# Mutating a nanobody against an HTH cro/C1-type domain-containing protein

The target is an HTH cro/C1-type domain-containing protein from Gammaproteobacteria.

Target sequence: MEALTGGRLTLGETIQAIRQCDEIKQSDFAKKLGVSKSYLCDLEKNRKEVSLKKAVEFAKILEYSEEFFVQLALEDMFERQGLHFELKVSKAA

Starting nanobody, numbered sequentially along the chain: QVQLQESGGGLVQAGGSLRLTCALSERGLRPFGMGWFRQPPGKEREFVASLIFPIRRTHYTDSVKGRFTISRDNAENTLYLQMNSLKTEDTAVYYCAAALGYDVGREEDYDYWGQGTQVTVSS

In silico complex, binder last:
């Protein structure tokens, strides 16, 4: 309910922020993620929907939580349909 | 797994300053959310400040706004709390905490906790 830190970011915005904070060129970051530079550009600008499998792959490569990247991807999918849901993702045992 | 270790606590006179440091492990999952909490004597632990890295959004409890600054040094993997204009009511054990996502407002949002460092502000 209360987010003390403001609103959520999309998965693309999160990936862009990680790249910028780590000071990595977009072309080098695209290589790290195994995607083209144009794909990464579209992803960071929210012009590209990310599959759940891709979200997991990106999280693994970047060493961030897979559950959180999947949560962001799912929330992005909901938002594209005009649906505003709060999601919590856990790995099955 | 994220491991956290606080340092920088101590005794200080009212009006003084302290800088708390929280060292994060260099291995394991990277947290998005970082925060400071404090437990005053005889009271429950309360929120002080939070930061969402990498976007650097910060929030502060009202009683510390303008006096405390949360920051992170990505190169040294260190979270800081700069505490200025300290008051006796700031006396508490201070804890740093880390969250794997963006929710950073409540204790239950944090997945990892440090051991705490004592700050005592004398009049």
């Amino acid at each position: 309910m209360e987010a003390l830190t403001g609103g959520r970011l999309t998965l693309g915005e999160t990936i862009q922020a990680i790249r910028q904070c780590d000071e990595i060129k977009q072309s080098d970051f695209a290589k790290k993620l195994g995607v083209s530079k144009s794909y990464l550009c579209d992803l960071e600008k929210n012009r590209k929907e990310v599959s759940l499998k891709k979200a997991v792959e990106f999280a693994k490569i970047l060493e961030y939580s897979e559950e959180f990247f999947v949560q962001l991807a799912l929330e992005d999918m909901f938002e594209r349909q005009g649906l505003h849901f709060e999601l919590k993702v856990s790995k099955a045992a | 797994q994220v491991q956290l270790q606080e340092s920088g606590g101590g005794l200080v006179q009212a009006g003084g300053s302290l800088r708390l440091t929280c060292a994060l492990s260099e291995r394991g999952l990277r947290p998005f959310g970082m925060g400071w909490f404090r437990q005053p004597p005889g009271k429950e632990r309360e929120f002080v400040a939070s930061l969402i890295f990498p976007i650097r959004r910060t929030h502060y409890t009202d009683s510390v706004k303008g006096r405390f600054t949360i920051s992170r040094d990505n190169a040294e993997n260190t979270l800081y709390l700069q505490m200025n204009s300290l008051k006796t009511e700031d006396t508490a054990v201070y804890y740093c905490a880390a969250a794997l996502g963006y929710d950073v407002g409540r204790e239950e949002d944090y997945d990892y906790w440090g051991q705490g460092t004592q700050v005592t502000v004398s009049s």

All structures and binding changes described here come from a computational model's assessment of each variant, and none has been measured.

## CDR1 and the neighbouring loops

Trial 1 introduces G28H and R30L, and the variant is a poorer predicted binder than the starting design. In that design, Arg30 of CDR1 forms a salt bridge with target Asp22, makes a backbone hydrogen bond with target Glu63, and both packs against and hydrogen-bonds to target Tyr64. Binder Gly28 has no consistent contact. Leucine cannot replace arginine's charge or side-chain hydrogen bonds, which is a plausible cause, but the variant cannot be placed reliably on the target and neither mutation is tested alone. The starting design remains the parent sequence, the best so far, on which each trial builds until a variant improves on it.

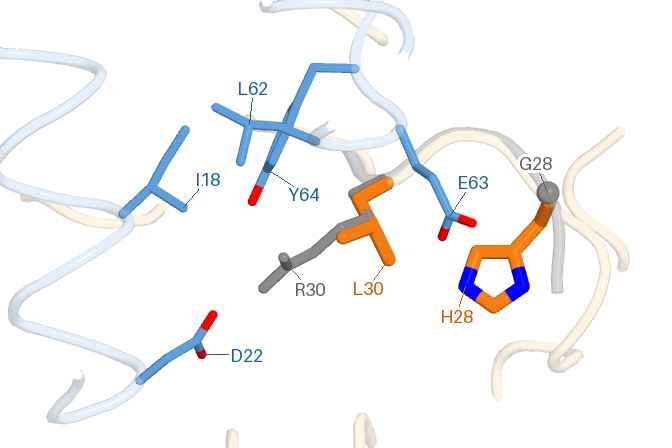
R30L and G28H are shown with target Asp22, Glu63 and Tyr64, with old side chains in gray, new ones in orange and target residues in blue. In every panel, a dashed line is a polar contact in that particular model; the discussion ignores those that don't recur across predictions.

Trial 2 combines F32W, P54R and Y102L, giving a much poorer predicted binder. In the parent sequence, Phe32 lies against target Thr14, Ile18, Tyr64, Phe68 and Phe69, and Pro54 rests on target Ala17 and Ile18. Binder Tyr102 contacts target Leu9, Thr14, Phe68 and Leu72. A larger ring or a long charged side chain may fit this mostly nonpolar surface badly, although the variant's position is too uncertain to show which mutation matters.

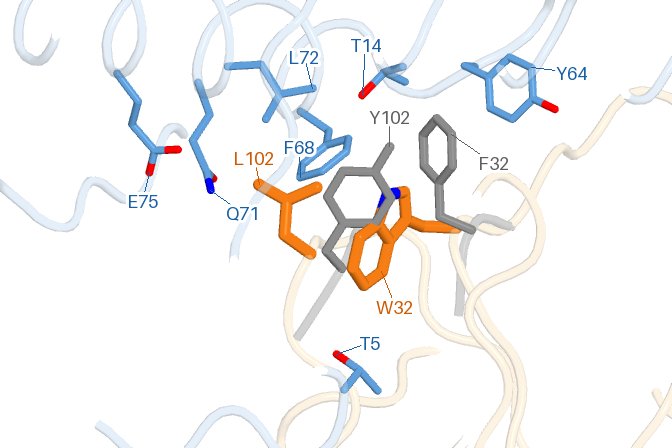
Y102L and F32W, laid onto the earlier design's pose, are shown with target Thr14, Tyr64, Phe68 and Leu72.

## CDR3 beside target Gln71 and Glu75

In trial 3, the single mutation D103R yields a much better predicted binder. Binder Asp103 has no lasting contact, whereas Arg103 forms salt bridges with target Glu75 and Glu86, packs against the latter and hydrogen-bonds to the backbone of target Leu87. The likely explanation is that a long, positive side chain reaches and complements an acidic patch that aspartate would repel. Next to it, binder Tyr102 shifts its hydrogen bond from target Thr14 to Glu75. D103R enters the parent sequence.

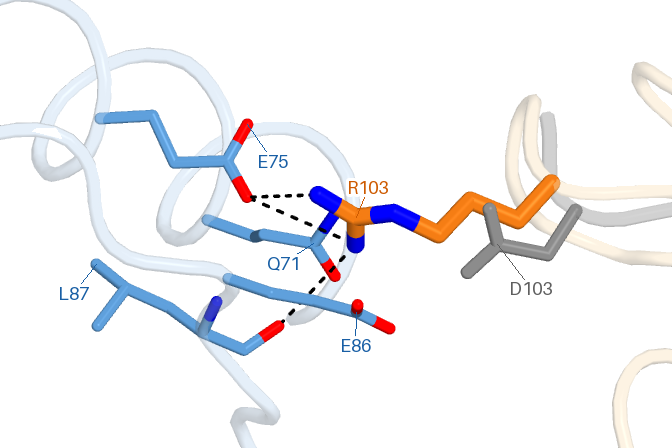
D103R is shown with target Gln71, Glu75, Glu86 and Leu87.

Trial 4 pairs L29I with Y102D, and the result is a better predicted binder. Binder Ile29 keeps leucine's contacts with target Tyr64 and Ser65 and adds Glu63. Binder Asp102 gives up tyrosine's contacts with target Arg8, Leu72 and Glu75, but stays against Leu9 and Phe68 and gains a hydrogen bond to Gln71. Nearby, the backbone of binder Val104 now bonds to that of target Ala3. The smaller residue may let CDR3 settle differently, though either mutation could supply the gain. Both are carried forward.

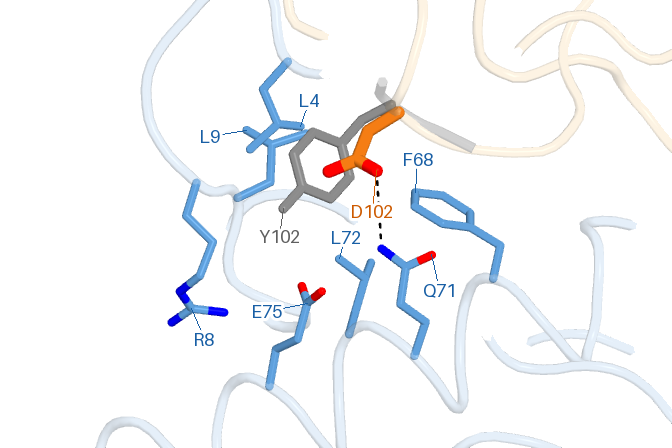
Y102D is shown with target Leu9, Phe68, Gln71 and Glu75.

## The nonpolar patch and the length of CDR3

With F32V and S50N, trial 5 produces a much poorer predicted binder. Binder Val32 still reaches target Tyr64 and Phe68, but not Leu9 and Thr14, which phenylalanine also covers. Binder Ser50 only grazes target Thr5, and Asn50 finds no regular partner. Since position 50 has little contact to lose, an underfilled patch around position 32 is the likelier cause, although the pair does not isolate it.

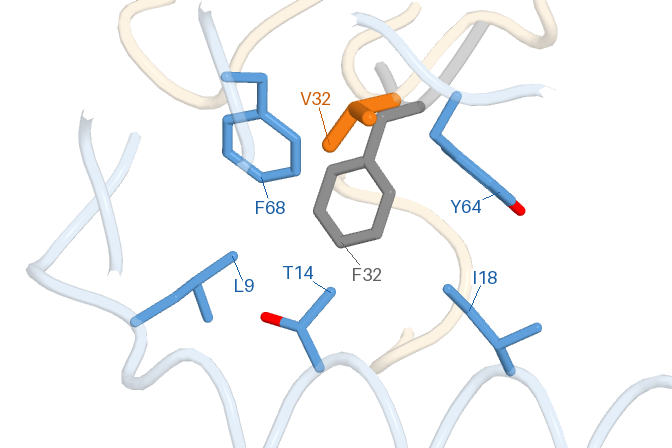
F32V is shown among target Leu9, Thr14, Ile18, Tyr64 and Phe68.

Trial 6, G105L, leaves predicted binding about the same. The backbone hydrogen bond between binder Gly105 and target Ala3 disappears, and leucine makes no steady contact in its place. Binder Phe47 and His59 also lose their packing against target Met1 and Thr5, respectively. These contacts with the target's N-terminal segment therefore seem to contribute little. The parent sequence keeps glycine.

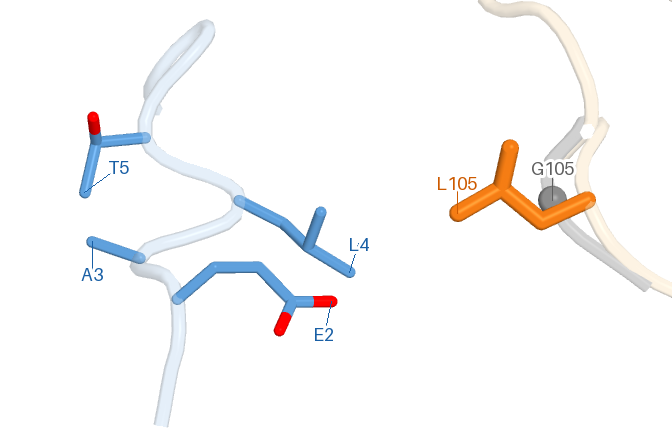
G105L is shown beside target Glu2, Ala3, Leu4 and Thr5.

The R103N variant of trial 7 is a poorer predicted binder. Binder Asn103 merely brushes target Gln71, losing arginine's salt bridges to target Glu75 and Glu86 and its hydrogen bond to the Leu87 backbone. Asparagine can donate hydrogen bonds, but it is short and neutral, so polarity alone appears insufficient at this site.

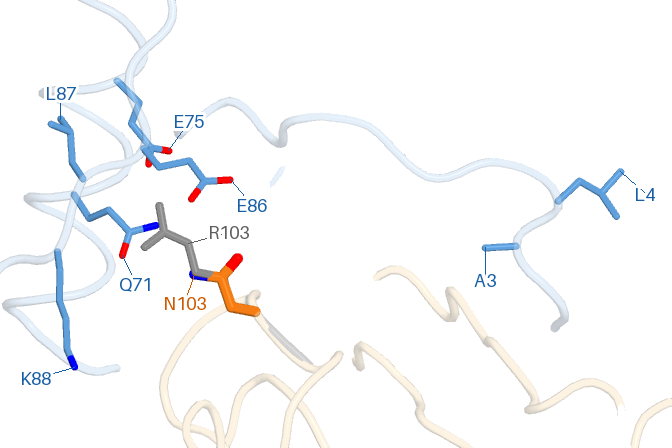
R103N is shown with target Gln71, Glu75, Glu86 and Leu87.

Trial 8 makes F32N and R106G, which together give a much poorer predicted binder. Of phenylalanine's partners on the target, binder Asn32 retains Tyr64 and loses Leu9, Thr14 and Phe68. Binder Gly106 loses arginine's packing against target Met1, Glu2 and Ala3. A small polar amide is probably a poor substitute for an aromatic ring in nonpolar surroundings, but the lost contacts and added flexibility at position 106 may contribute too.

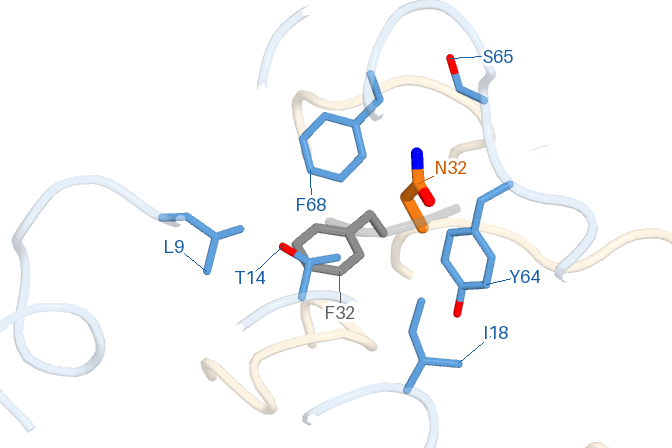
F32N is shown with target Leu9, Thr14, Tyr64 and Phe68.

In trial 9, D102T alone makes the nanobody a much poorer predicted binder. Binder Thr102 stays against target Phe68 but lacks aspartate's contact with target Leu9 and its hydrogen bond to Gln71. Neighbouring Arg103 of the binder also comes away from target Ala3 and Leu4. Being small and polar is apparently not enough here: threonine branches close to the backbone, and its hydroxyl may not reach where the carboxylate does.

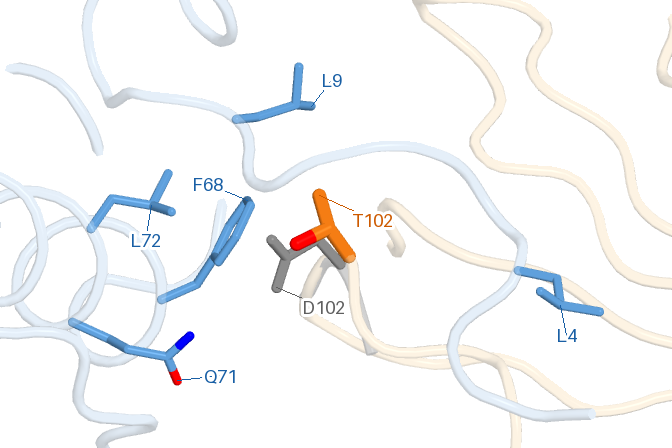
D102T is shown with target Leu9, Phe68 and Gln71.

A poorer predicted binder results from L100Y and V104L in trial 10. Binder Tyr100 rests on target Ser65 just as leucine does, gaining no new partner. Binder Leu104 loses valine's packing against target Thr5 and its backbone hydrogen bond with Ala3. The salt bridge from binder Arg103 to target Glu86 also goes, which suggests that extra bulk at one or both positions displaces the loop.

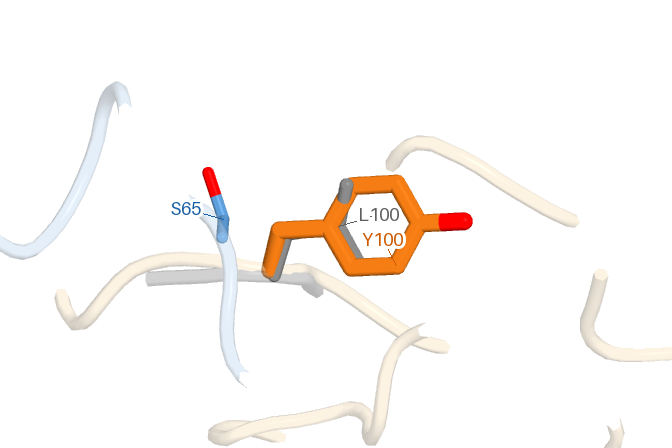
L100Y is shown next to target Ser65.

Trial 11 brings together F32L, L100T and R103S, and the variant is a much poorer predicted binder. Binder Leu32 keeps only target Phe68, while binder Thr100 sits loosely near target Ser65 and Phe68. Binder Ser103 retains none of arginine's contacts, and the hydrogen bond from binder Asp102 to target Gln71 is lost as well. Both the nonpolar and the acidic patch lose contacts, so the decline cannot be assigned to one mutation.

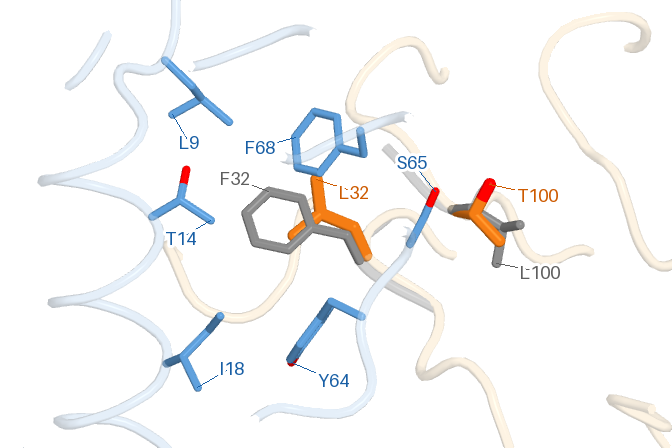
F32L and L100T are shown with target Leu9, Tyr64, Ser65 and Phe68.

G101W and R103Y, in trial 12, also give a much poorer predicted binder. Where binder Gly101 scarcely meets target Phe68, tryptophan lies against target Glu67, Phe68, Gln71 and Val89. Binder Tyr103, however, only skims the acidic patch, and binder Asp102 no longer bonds to target Gln71. The added packing does not seem to make up for the lost salt bridges and hydrogen bonds, although the effect of G101W alone is unknown.

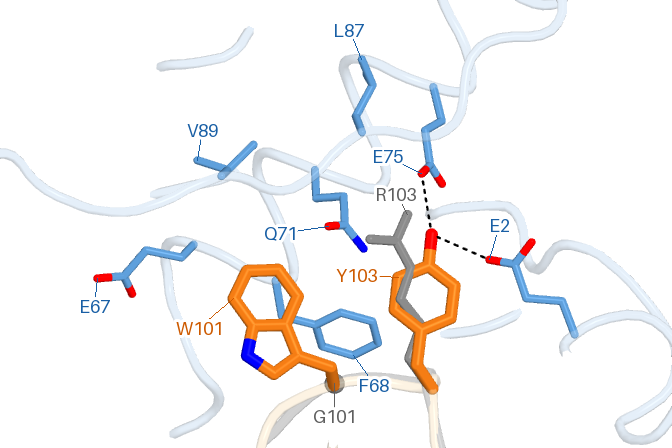
R103Y and G101W are shown with target Glu67, Phe68, Gln71, Glu75 and Val89.

Trial 13 tests R103W, which is a poorer predicted binder than the parent sequence. Binder Trp103 packs against target Glu86, Leu87 and Lys88 and even preserves the hydrogen bond to the Leu87 backbone. It cannot form salt bridges. Because reach and hydrogen bonding survive, this comparison points to positive charge as an important part of arginine's contribution.

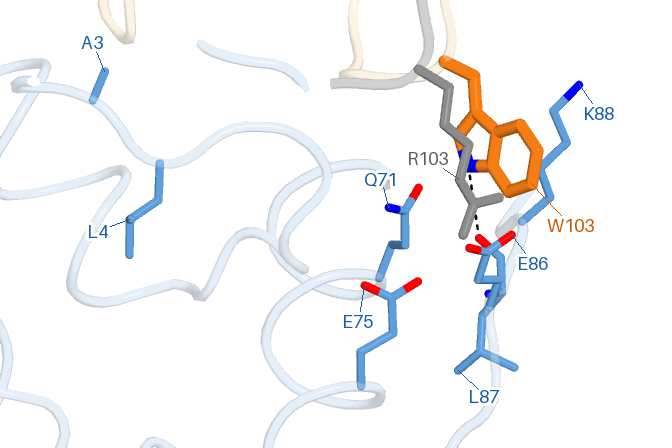
R103W is shown with target Glu75, Glu86, Leu87 and Lys88.

Trial 14 applies R30E, F32L and D102Y, producing a much poorer predicted binder. No reliable arrangement of the complex emerges, so only the parent's contacts offer clues. Binder Glu30 would put a negative charge where arginine pairs with target Asp22. Binder Leu32 removes the ring that spans target Leu9, Thr14, Tyr64 and Phe68, and binder Tyr102 replaces the aspartate that bonds to target Gln71. Any of these could contribute.

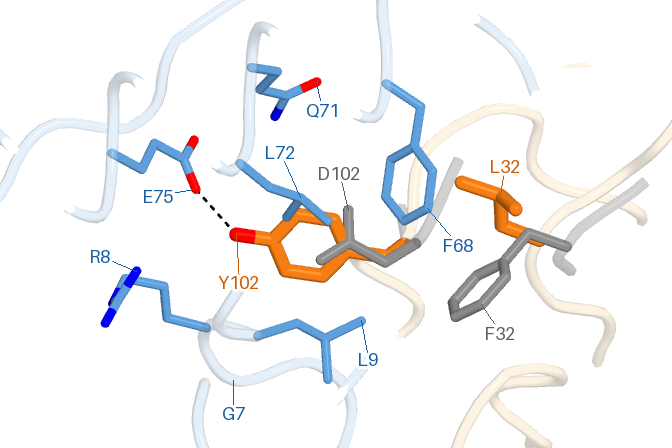
D102Y and F32L are shown with target Leu9, Phe68, Gln71 and Glu75.

## CDR2 and CDR1 along the helix bearing target Ile18

The P54L variant of trial 15 is neither a better nor a poorer predicted binder. Binder Pro54 lies on target Ala17 and Ile18, while leucine moves the contact along the helix to Ile18 and Cys21. Exchanging one nonpolar contact for another appears to be a roughly even trade, and the parent sequence retains proline.

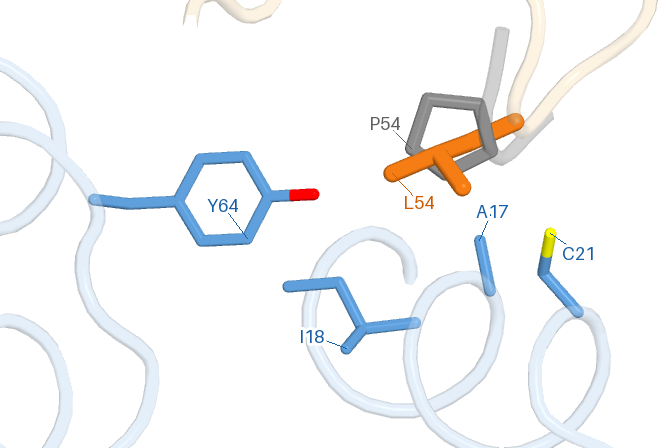
P54L is shown with target Ala17, Ile18, Cys21 and Tyr64.

Trial 16, I55L, gives a comparable predicted binder. Both side chains pack against target Leu9 and Ala17, as suits residues of the same size and similar hydrophobicity. Binder Arg103 loses contact with target Ala3 and Leu4, and binder Val104 loses its backbone bond to target Ala3, again suggesting that the N-terminal segment matters little. The mutation is not kept.

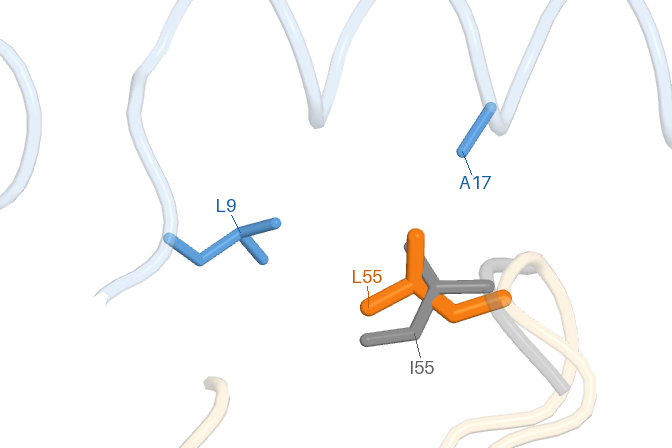
I55L is shown beside target Leu9 and Ala17.

In trial 17, F32T by itself yields a much poorer predicted binder. Like valine earlier, binder Thr32 touches target Tyr64 and Phe68 but not Leu9 or Thr14. Elsewhere, binder Leu100 leaves target Ser65, and binder Asp102 comes close to the similarly charged target Glu75. This single mutation isolates the importance of position 32, where the phenyl ring probably fills the nonpolar patch and helps seat the adjacent CDR3.

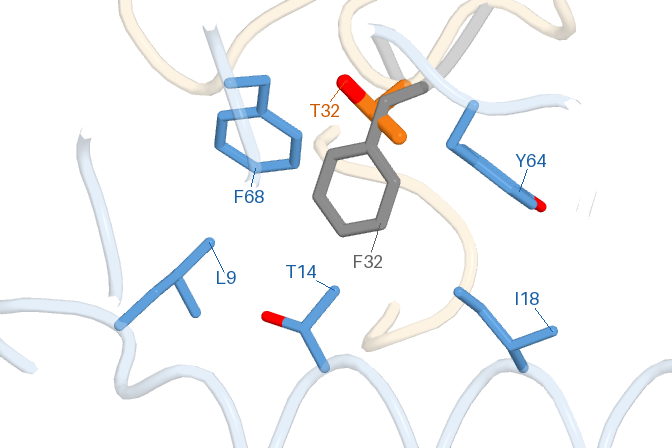
F32T is shown among target Leu9, Thr14, Ile18, Tyr64 and Phe68.

Trial 18 changes CDR2 with F53L, I55T and T58A, and the variant is a better predicted binder. Binder Leu53 only grazes target Cys21, against which phenylalanine packs, and binder Thr55 likewise draws back from target Leu9 and Ala17. Binder position 58 has no consistent contact before or after. Target Leu9 also loses its packing with binder Phe32 and Asp102, and the latter approaches the negative charge of target Glu75. These contacts do not explain the improvement. All three mutations pass into the parent sequence, with none individually credited.

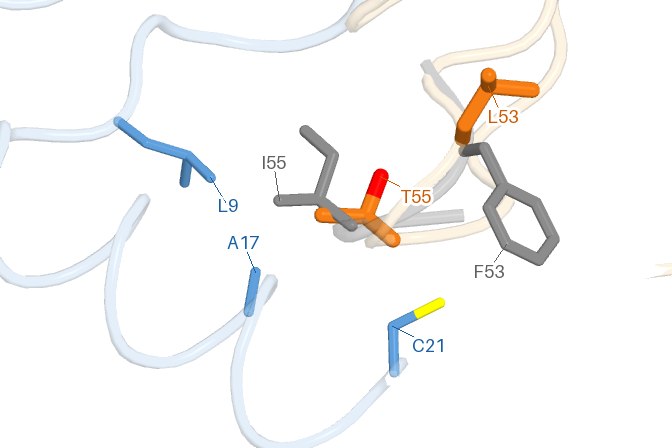
I55T and F53L are shown with target Leu9, Ala17 and Cys21.

## The CDR1 and CDR3 flanks

Trial 19 introduces I29S and R103E, making a poorer predicted binder. Binder Ser29 has only glancing contact with target Glu63, Tyr64 and Ser65, where isoleucine packs. Binder Glu103 just brushes target Lys88 and loses arginine's interactions with target Glu75, Glu86 and Leu87. The bond from binder Asp102 to target Gln71 also disappears. Charge repulsion at the acidic patch would agree with trial 3, though reduced packing at position 29 may share the responsibility.

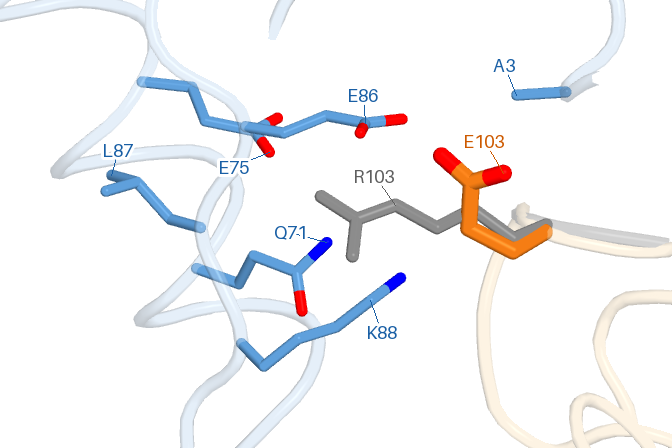
R103E is shown with target Glu75, Glu86, Leu87 and Lys88.

## The whole interface

The best design is the variant from trial 18. It carries L29I, F53L, I55T, T58A, Y102D and D103R, has a confidently modelled interface, and is a much better predicted binder than the starting nanobody.

Final sequence: QVQLQESGGGLVQAGGSLRLTCALSERGIRPFGMGWFRQPPGKEREFVASLILPTRRAHYTDSVKGRFTISRDNAENTLYLQMNSLKTEDTAVYYCAAALGDRVGREEDYDYWGQGTQVTVSS

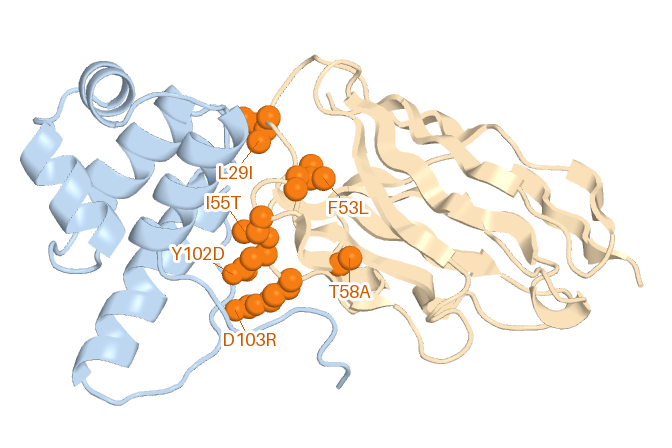
The final complex is shown with the target in pale blue, the binder in pale orange and the side chains that differ from the start as orange spheres.

The predictions favor an interface built on binder positions 32, 102 and 103, each supported by a single mutation. Position 32 prefers phenylalanine, which in the final design lies against target Thr14, Ile18, Tyr64 and Phe68. Position 102 does well with aspartate, which rests on target Phe68 and hydrogen-bonds to Gln71 despite the nearby charge of Glu75. Position 103 prefers the long, positive arginine, which pairs with target Glu75, packs against Glu86 and bonds to the backbone of Leu87.

In CDR1, the predictions also favor keeping binder Arg30 opposite target Asp22 and a nonpolar residue such as Ile29 against target Glu63, Tyr64 and Ser65, although this evidence comes only from combined mutations. CDR2 is more permissive, accepting leucine at position 54 or 55 and a set of smaller residues at 53, 55 and 58. Several contacts with the target's N-terminal segment appear dispensable.

The changes to avoid, on these predictions, are smaller or polar residues at binder position 32, threonine at 102, and neutral or acidic residues at 103. Added bulk in CDR3 brings no predicted gain in the variants tried at positions 100, 101, 104 and 105, so the loop seems best served by preserving its charge pairing and hydrogen bonds with target Gln71, Glu75 and Leu87.